The target is polynucleotide kinase: MSKWGGRRAARLRAATLEAYGTTCHLCGRPGADSADHLIPRALGGPDTLDNLRPAHLACNQRRGTGATGHQVTVVCGPPAAGKTTFIHEHAKPGDVVIDFDALAVALQLPGASTHDHPDGVPHVAAAARTAAIAAATGPRGRARVWLVDTQPTPKRLGSYRARGWRVVTIDPGRDVVMARMGERPPRALEAVARWYDGVEQVATPSSDPSRDW

The starting binder is a nanobody: QVQLVESGGGLVQAGGSLRLSCAVSGRIFSGSVIGWFRQAPGKEREFVATILWDDDLTLYADSVKGRFTISRDTAKNMVFLQMNSLKIEDTALYYCAVNNGPTYTLTRGHSAYDYWGQGTQVTVSS

Backbone model:
Amino acid sequence: MSKWGGRRAARLRAATLEAYGTTCHLCGRPGADSADHLIPRALGGPDTLDNLRPAHLACNQRRGTGATGHQVTVVCGPPAAGKTTFIHEHAKPGDVVIDFDALAVALQLPGASTHDHPDGVPHVAAAARTAAIAAATGPRGRARVWLVDTQPTPKRLGSYRARGWRVVTIDPGRDVVMARMGERPPRALEAVARWYDGVEQVATPSSDPSRDW
Amino acid sequence: QVQLVESGGGLVQAGGSLRLSCAVSGRIFSGSVIGWFRQAPGKEREFVATILWDDDLTLYADSVKGRFTISRDTAKNMVFLQMNSLKIEDTALYYCAVNNGPTYTLTRGHSAYDYWGQGTQVTVSS
Repeated sequence: MSKWGGRRAARLRAATLEAYGTTCHLCGRPGADSADHLIPRALGGPDTLDNLRPAHLACNQRRGTGATGHQVTVVCGPPAAGKTTFIHEHAKPGDVVIDFDALAVALQLPGASTHDHPDGVPHVAAAARTAAIAAATGPRGRARVWLVDTQPTPKRLGSYRARGWRVVTIDPGRDVVMARMGERPPRALEAVARWYDGVEQVATPSSDPSRDW
Repeated sequence: QVQLVESGGGLVQAGGSLRLSCAVSGRIFSGSVIGWFRQAPGKEREFVATILWDDDLTLYADSVKGRFTISRDTAKNMVFLQMNSLKIEDTALYYCAVNNGPTYTLTRGHSAYDYWGQGTQVTVSS
């Protein structure tokens, strides 16, 4: 991989700022003074204007491989896979955990179900999840982040990887998941089937709030 | 191609400990997972534990959680299973297996694992 630096990097930085302005694409504030790769060089991203955007040097450096305390791990897997337990076993005090169901419960009175939310709650929880992701993974985020995303679309999965986020799937197997489901409602069983079989039209709440549904 | 050789099995008293090793020959790709499975006589092959090769993220069967620890040494191309507080029902032939490729999936489904060792016997006596 060719070295990023020197006169070439300076020319591309200047060209990037000229082409796209000085609004930092990472934080949205003016005063960007560097060029950031949309697809990281570590993932094969080219040093071209279509793959460069303005960023503050500080914001760009916080995203670099040397930035400490800002690791994002996306945890995927079917319902009842044990994603929360997995996170608790690997997360440390101070880590931020972003989980749609946990947010939905927090928005309701005490004793709310973790898996069966009243009709008005999912929309608000999805908005809260989106805001939490933006805040935790933006330039002011200092904590490691654990993001629960049960079944990301291929586009969503590609976006996570392009950002350099770690993506891990927990699959304890259908038999284990089904044993853990026990007395759960029929739509939870349909969600498991969707995850393992790819069954269309499974009635499962979307875990991808960027799709606006 | 990847080949796996297990070692460290043997006879041990209930309550005792044993450490299994899995030596992997060949290249293990980023995103691969390496796991331990076991099979007792007359039973189906059972998942024990799995670990992501390029990170210490793990998944355990409920029956061994808290007693067994999977680990790996990427420099030596090895995976280990530390088995503590052994029970008679842990008696089995233990297999090391790898799902070699960029899957990043911690799975207990044995059909997802491409390459298997020949196994090492663990016998727990009372």

The site combines a strand running from the target's Arg166 to Asp171, the loop after it, and helical residues including Phe86, Glu89, His90 and Arg180. The nanobody's CDR3 loop lies along the strand, while CDR2 sits against Phe86 and His90. Numbering is sequential along each chain, rather than by antibody convention.

Every structure and binding outcome here is computed, and nothing has been measured. We compare each mutant with the best design so far, the incumbent.

## Two glutamines in CDR2

We change the binder's leucine 57 to glutamine and threonine 58 to glutamine. Leu57 nestles among the target's Phe86, His90, Trp146, Arg166 and Val168, and the backbone of Thr58 hydrogen-bonds to His90.

Predicted affinity is far lower, and the starting design stays. The mutant cannot be placed reliably on the target. A polar amide may suit this largely hydrophobic patch poorly, though either mutation could be responsible.

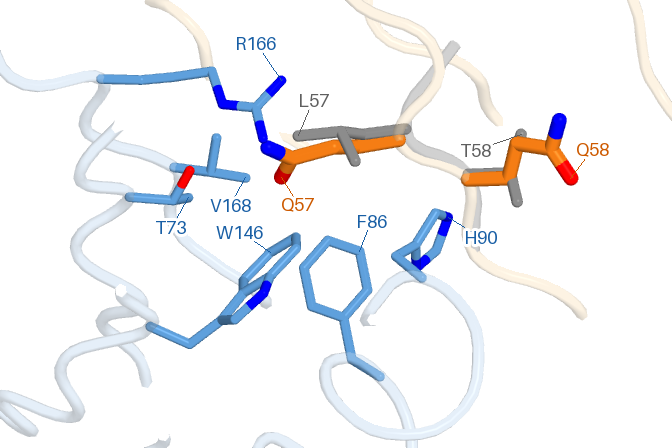
Leucine 57 to glutamine and threonine 58 to glutamine, overlaid on the earlier pose near Phe86, His90 and Trp146, with old side chains gray, new ones orange and target residues blue. Only one of the repeated predictions is pictured each time, with dashes for its possible hydrogen bonds; the text counts only contacts that most of the models share.

## Positions 57 and 106

Next come leucine 57 to threonine and leucine 106 to glutamine. Leu57 covers the patch we just met. Leu106, in CDR3, touches the target's Phe86, Val168 and Ile170, and pairs its backbone with Thr169 and Asp171.

The predicted loss is large, again with no trustworthy pose. Making both leucines polar probably removes too much hydrophobic contact around Phe86.

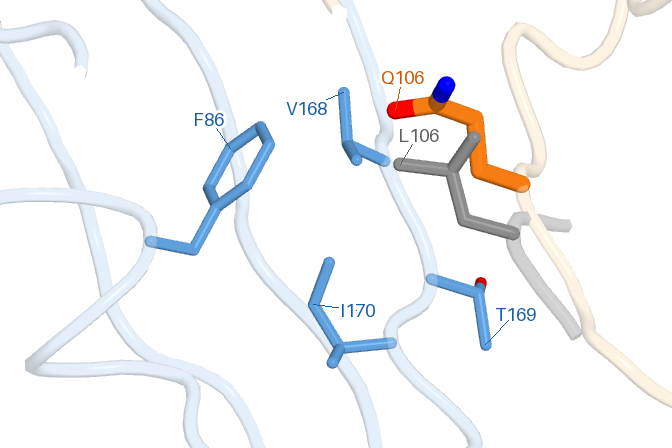
Leucine 106 to glutamine, with the target's Phe86, Val168, Thr169 and Ile170.

## Charges in CDR3

This mutant takes proline 102 to glutamate and glycine 109 to arginine. Neither original residue has a lasting contact with the target.

Predicted affinity increases, and we have a new incumbent. Arg109 forms a salt bridge with the target's Asp171, while Glu102 stays out of contact. The pose shifts, and the binder's Asp55 stops packing against Arg166. The new charge pair is the likeliest explanation, although Glu102 could act through loop shape.

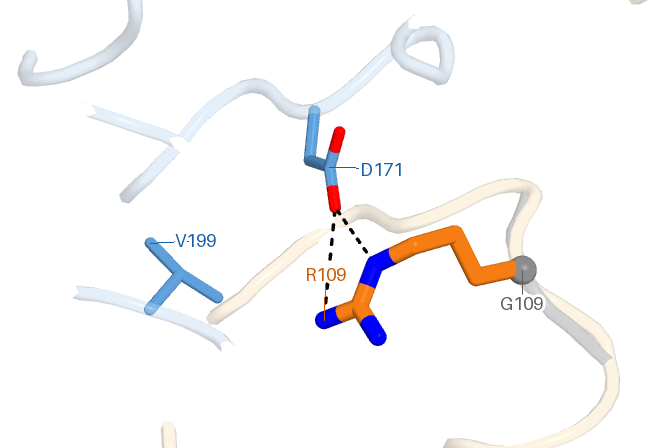
Glycine 109 to arginine near the target's Asp171 and Val199, with the old binder overlaid on the new pose.

## Positions 30 and 57

Now we try serine 30 to leucine and leucine 57 to serine. Ser30, in CDR1, has no regular partner, and Leu57 currently rests on Phe86 and His90.

Predicted affinity is lower, so we keep the incumbent. Leu30 reaches the target's Leu26, Cys59 and Arg63, and Ser57 still touches Phe86 and His90. Serine buries less hydrophobic surface than leucine, which may outweigh the added contacts.

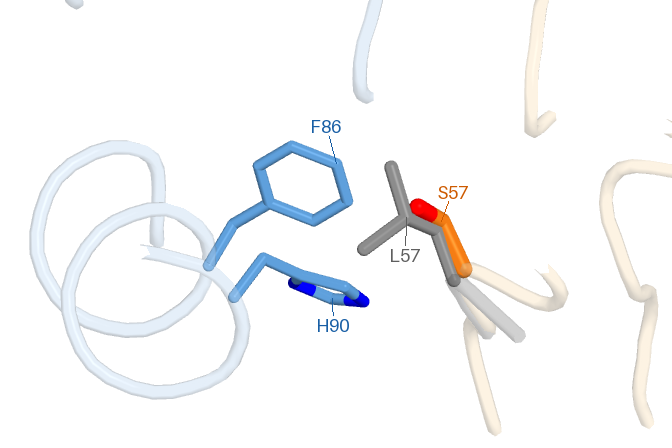
Leucine 57 to serine beside the target's Phe86 and His90, with the old binder overlaid on the new pose.

## Positions 57 and 104

The mutations are leucine 57 to tryptophan and tyrosine 104 to arginine. Leu57 lies on Phe86 and His90, while Tyr104 makes a backbone hydrogen bond with the target's Thr169.

Predicted affinity is essentially unchanged, and the incumbent stands. Trp57 spreads onto Thr73, Trp146, Arg166 and Val168 as well. Arg104 keeps the backbone bond and adds one to Val167, but brings positive charge near the target's Arg166. The binder's Thr58 also loses its bond to His90. Gains and costs may cancel.

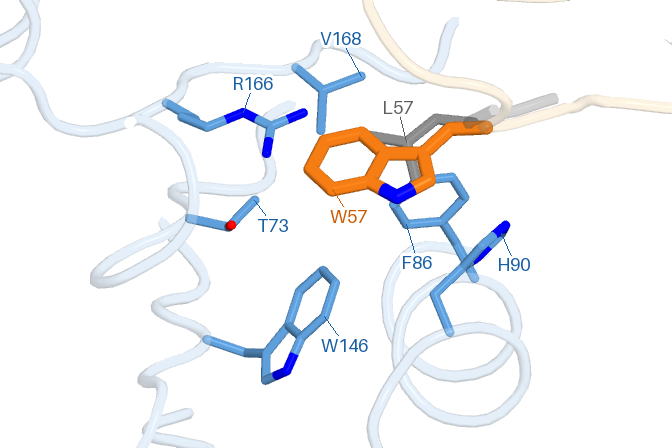
Leucine 57 to tryptophan among the target's Thr73, Phe86, His90, Trp146, Arg166 and Val168.

## Positions 58 and 109

We change threonine 58 to proline and return arginine 109 to glycine. Thr58 bonds to His90 through its backbone, and Arg109 pairs with Asp171.

The result is a predicted loss, and neither mutation is kept. Pro58 leans on His90 without the hydrogen bond, Gly109 has no lasting contact, and the pose moves. Giving up two polar interactions plausibly explains this, but we cannot apportion the cost.

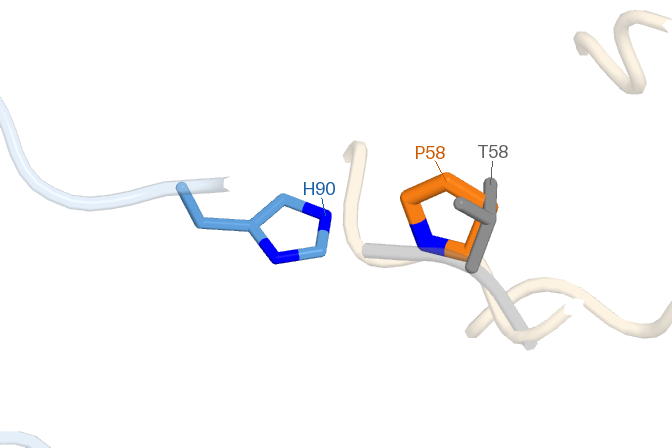
Threonine 58 to proline beside the target's His90.

## Positions 104 and 111

Here we take tyrosine 104 to tryptophan and serine 111 to arginine. Tyr104 has its backbone bond to Thr169, and Ser111 has no steady partner.

Predicted affinity holds about level, so the incumbent remains. Trp104 keeps the bond and touches Arg166, while Arg111 finds no partner. In a shifted pose, the binder's Arg109 also pairs with the target's Glu200. Extra contacts evidently need not bring a predicted gain.

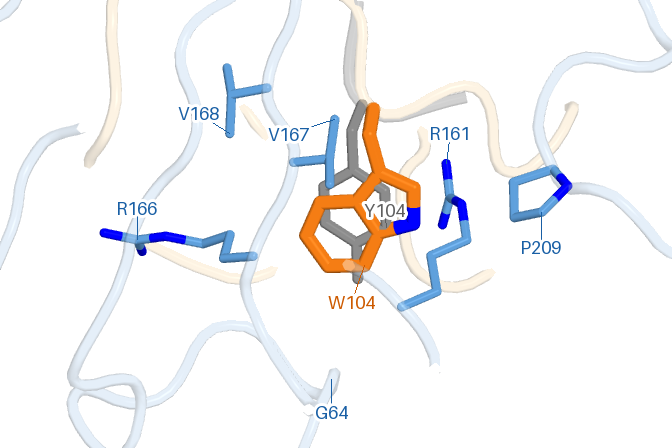
Tyrosine 104 to tryptophan, with target residues including Arg161, Arg166, Val167 and Val168.

## Positions 58 and 106

Consider threonine 58 to leucine with leucine 106 to tryptophan. Thr58 bonds to His90, and Leu106 sits against Phe86, Val168 and Ile170.

Predicted affinity decreases sharply, and we discard the pair. No dependable pose emerges. Tryptophan may be too bulky where the backbone must stay close to the target strand, though Leu58 could contribute.

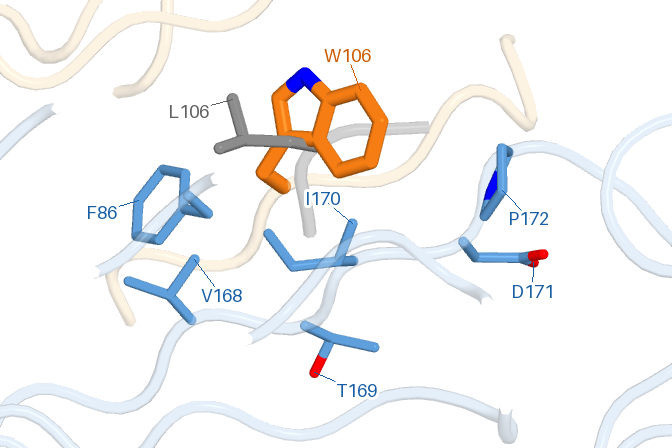
Leucine 106 to tryptophan, with the target's Phe86 and Val168 through Pro172.

## Positions 52 and 114

This mutant combines leucine 52 to arginine with aspartate 114 to phenylalanine. Leu52, in CDR2, just grazes the target's Val168, and Asp114, in CDR3, makes no sustained contact.

We see a large predicted loss and keep the incumbent. The pose is uncertain, and the sparse original contacts explain little. Arginine may be unwelcome near Val168 and Arg166, or either mutation may disturb the loops.

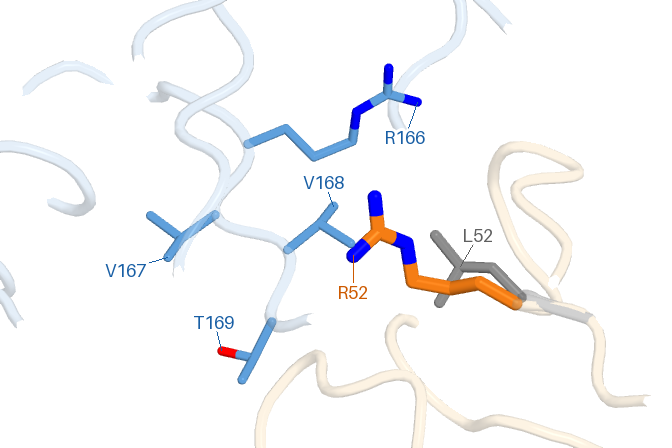
Leucine 52 to arginine, overlaid on the earlier pose beside the target's Arg166 through Thr169.

## Positions 105 and 106

We try threonine 105 to serine and leucine 106 to tyrosine. Thr105 rests on the target's Thr169, and Leu106 on Phe86, Val168 and Ile170.

Predicted affinity decreases, leaving the incumbent in place. Ser105 only brushes Thr169. Tyr106 keeps its backbone bonds but loses Ile170, and as the pose shifts, the binder's Thr107 stops packing against Asp171. The loop seems to fit the strand less snugly.

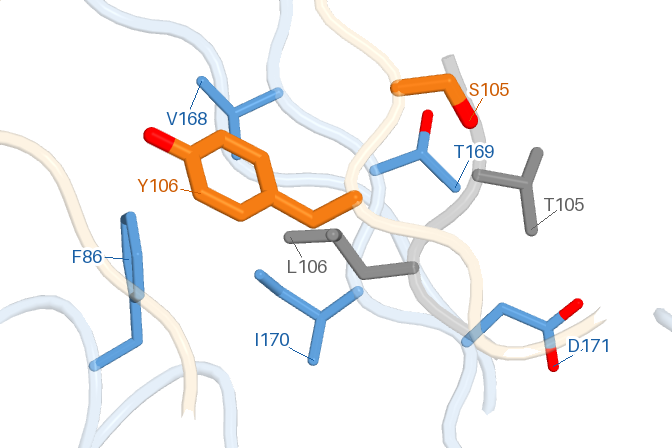
Threonine 105 to serine and leucine 106 to tyrosine, with the target's Phe86 and Val168 through Asp171.

## Positions 104 and 105

Now tyrosine 104 to tryptophan comes with threonine 105 to leucine. Both original residues meet the target's Thr169, Tyr104 through its backbone and Thr105 by packing.

Predicted affinity is lower, and the mutant is set aside. Trp104 touches Arg166 and Val168, Leu105 still meets Thr169, and the pose shifts. Since Trp104 was tolerated earlier, suspicion falls on Leu105. Threonine's branched shape favors an extended backbone, which may matter here.

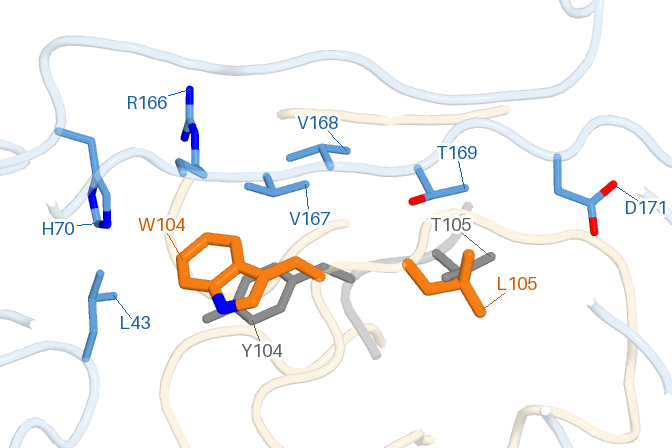
Tyrosine 104 to tryptophan and threonine 105 to leucine, with target residues including Arg166 through Thr169.

## Positions 30 and 55

Next are serine 30 to asparagine and aspartate 55 to serine. Ser30 is out of steady contact, while Asp55, in CDR2, forms a salt bridge with the target's Arg166.

Predicted affinity is higher, and this mutant becomes the incumbent. Asn30 finds no partner, Ser55 scarcely reaches Arg166, and the pose adjusts. The contacts do not explain the gain, but the salt bridge appears dispensable.

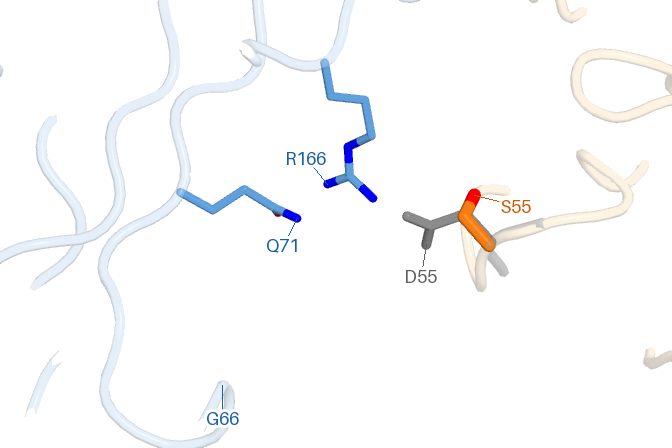
Aspartate 55 to serine, with the target's Gly66, Gln71 and Arg166.

## Tyrosine at 58, threonine at 106

We change threonine 58 to tyrosine and leucine 106 to threonine. Thr58 bonds to His90, and Leu106 supplies both hydrophobic packing and backbone bonds to Thr169 and Asp171.

A predicted loss follows, so the incumbent stays. In a shifted pose, Tyr58 keeps the bond and packs against His90, but Thr106 retains only a glancing contact with Thr169. Position 106 is the likelier cause, as threonine seems too short to replace leucine's packing.

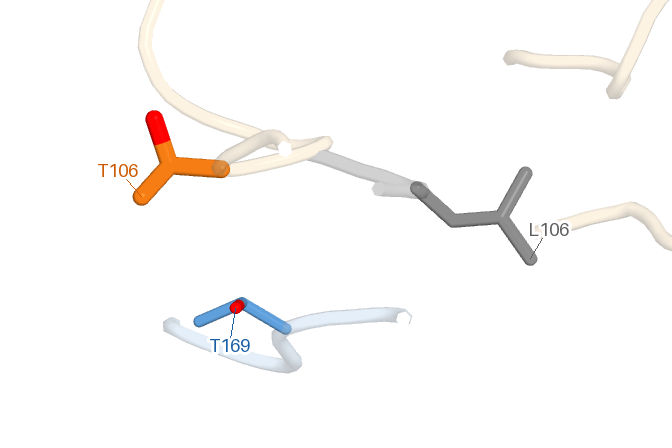
Leucine 106 to threonine near the target's Thr169, with the old binder overlaid on the new pose.

## Positions 58 and 103

This pair is threonine 58 to alanine and threonine 103 to glutamate. Thr58 has its backbone bond to His90, and Thr103 has no consistent contact.

Predicted affinity hardly moves, and we carry neither forward. Ala58 preserves the bond, and Glu103 stays unengaged. Position 58 appears to contribute mainly through its backbone.

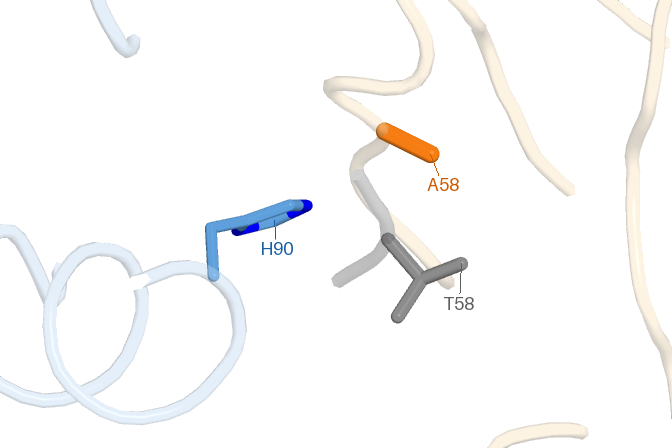
Threonine 58 to alanine beside the target's His90.

## Positions 104 and 107

We take tyrosine 104 to serine and threonine 107 to proline. Tyr104 bonds to Thr169, while Thr107 packs against Asp171 and hydrogen-bonds to its side chain and backbone.

Predicted affinity decreases, and the incumbent holds. Ser104 keeps the backbone bond, but Pro107 all but loses Asp171. Proline has neither a hydroxyl nor a backbone NH to donate, a likely cost, though removing the tyrosine ring may also count.

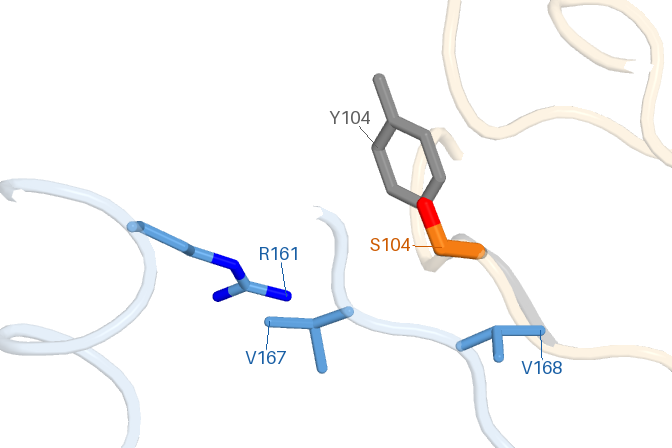
Tyrosine 104 to serine, with the target's Arg161, Val167 and Val168.

## Positions 34 and 108

The mutations are isoleucine 34 to valine and arginine 108 to alanine. Ile34, in CDR1, has no stable target contact. Arg108 pairs its backbone with Asp171 and rests on Pro172.

The predicted gain is large, giving us a new incumbent. Ala108 keeps both contacts, and Val34 remains out of contact. The framework's Asp62 regains a salt bridge with the target's Arg180, although Thr107 loses its bond to the backbone of Asp171. Arg108 lay near Arg180 in the starting design, so removing it may relieve repulsion. An indirect effect of Val34 remains possible.

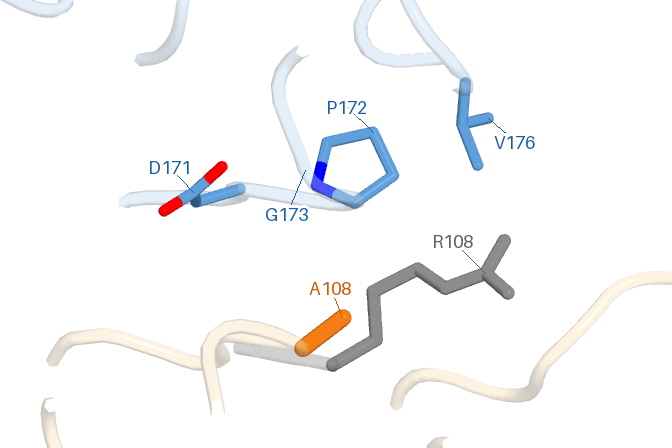
Arginine 108 to alanine, with the target's Asp171, Pro172, Gly173 and Val176.

## What the target wants

That mutant is the best overall, with a confidently modelled interface and far higher predicted affinity than the start. It carries Asn30, Val34, Ser55, Glu102, Ala108 and Arg109.

Its sequence is: QVQLVESGGGLVQAGGSLRLSCAVSGRIFNGSVVGWFRQAPGKEREFVATILWDSDLTLYADSVKGRFTISRDTAKNMVFLQMNSLKIEDTALYYCAVNNGETYTLTARHSAYDYWGQGTQVTVSS

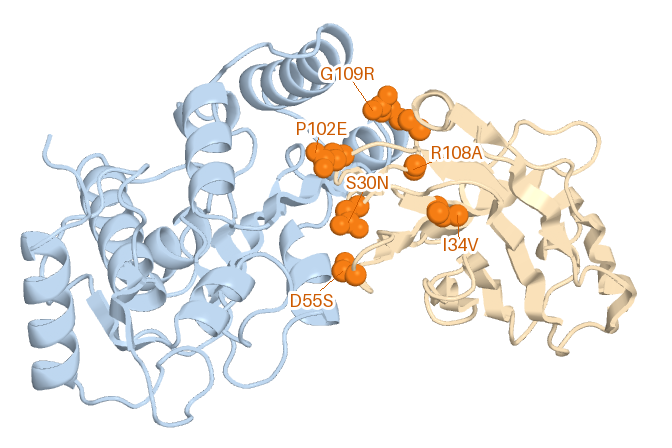
The final complex, with the target pale blue, the binder pale orange and side chains that differ from the start as orange spheres.

The predictions favor a CDR3 that lies along the target strand, with the backbones of binder residues 104, 106 and 108 bonding to Thr169 and Asp171. Leucine suits 106, against Phe86 and Ile170, since every mutant replacing it shows a predicted loss. Threonine suits 105 and 107, and a large residue at 104 has room to vary.

In CDR2, they favor a sizeable hydrophobic side chain at 57, over Phe86 and His90, and a backbone at 58 free to bond with His90. The preferred charge pairs join the binder's Arg109, Asp62 and Lys65 to the target's Asp171, Arg180 and Glu89, respectively, with a small neutral residue at 108.

They disfavor polar replacements for Leu57 and Leu106, aromatic bulk at 106, proline at 58 or 107, and probably positive charge near Arg180. Because the mutations come in pairs, each single-position preference remains an inference.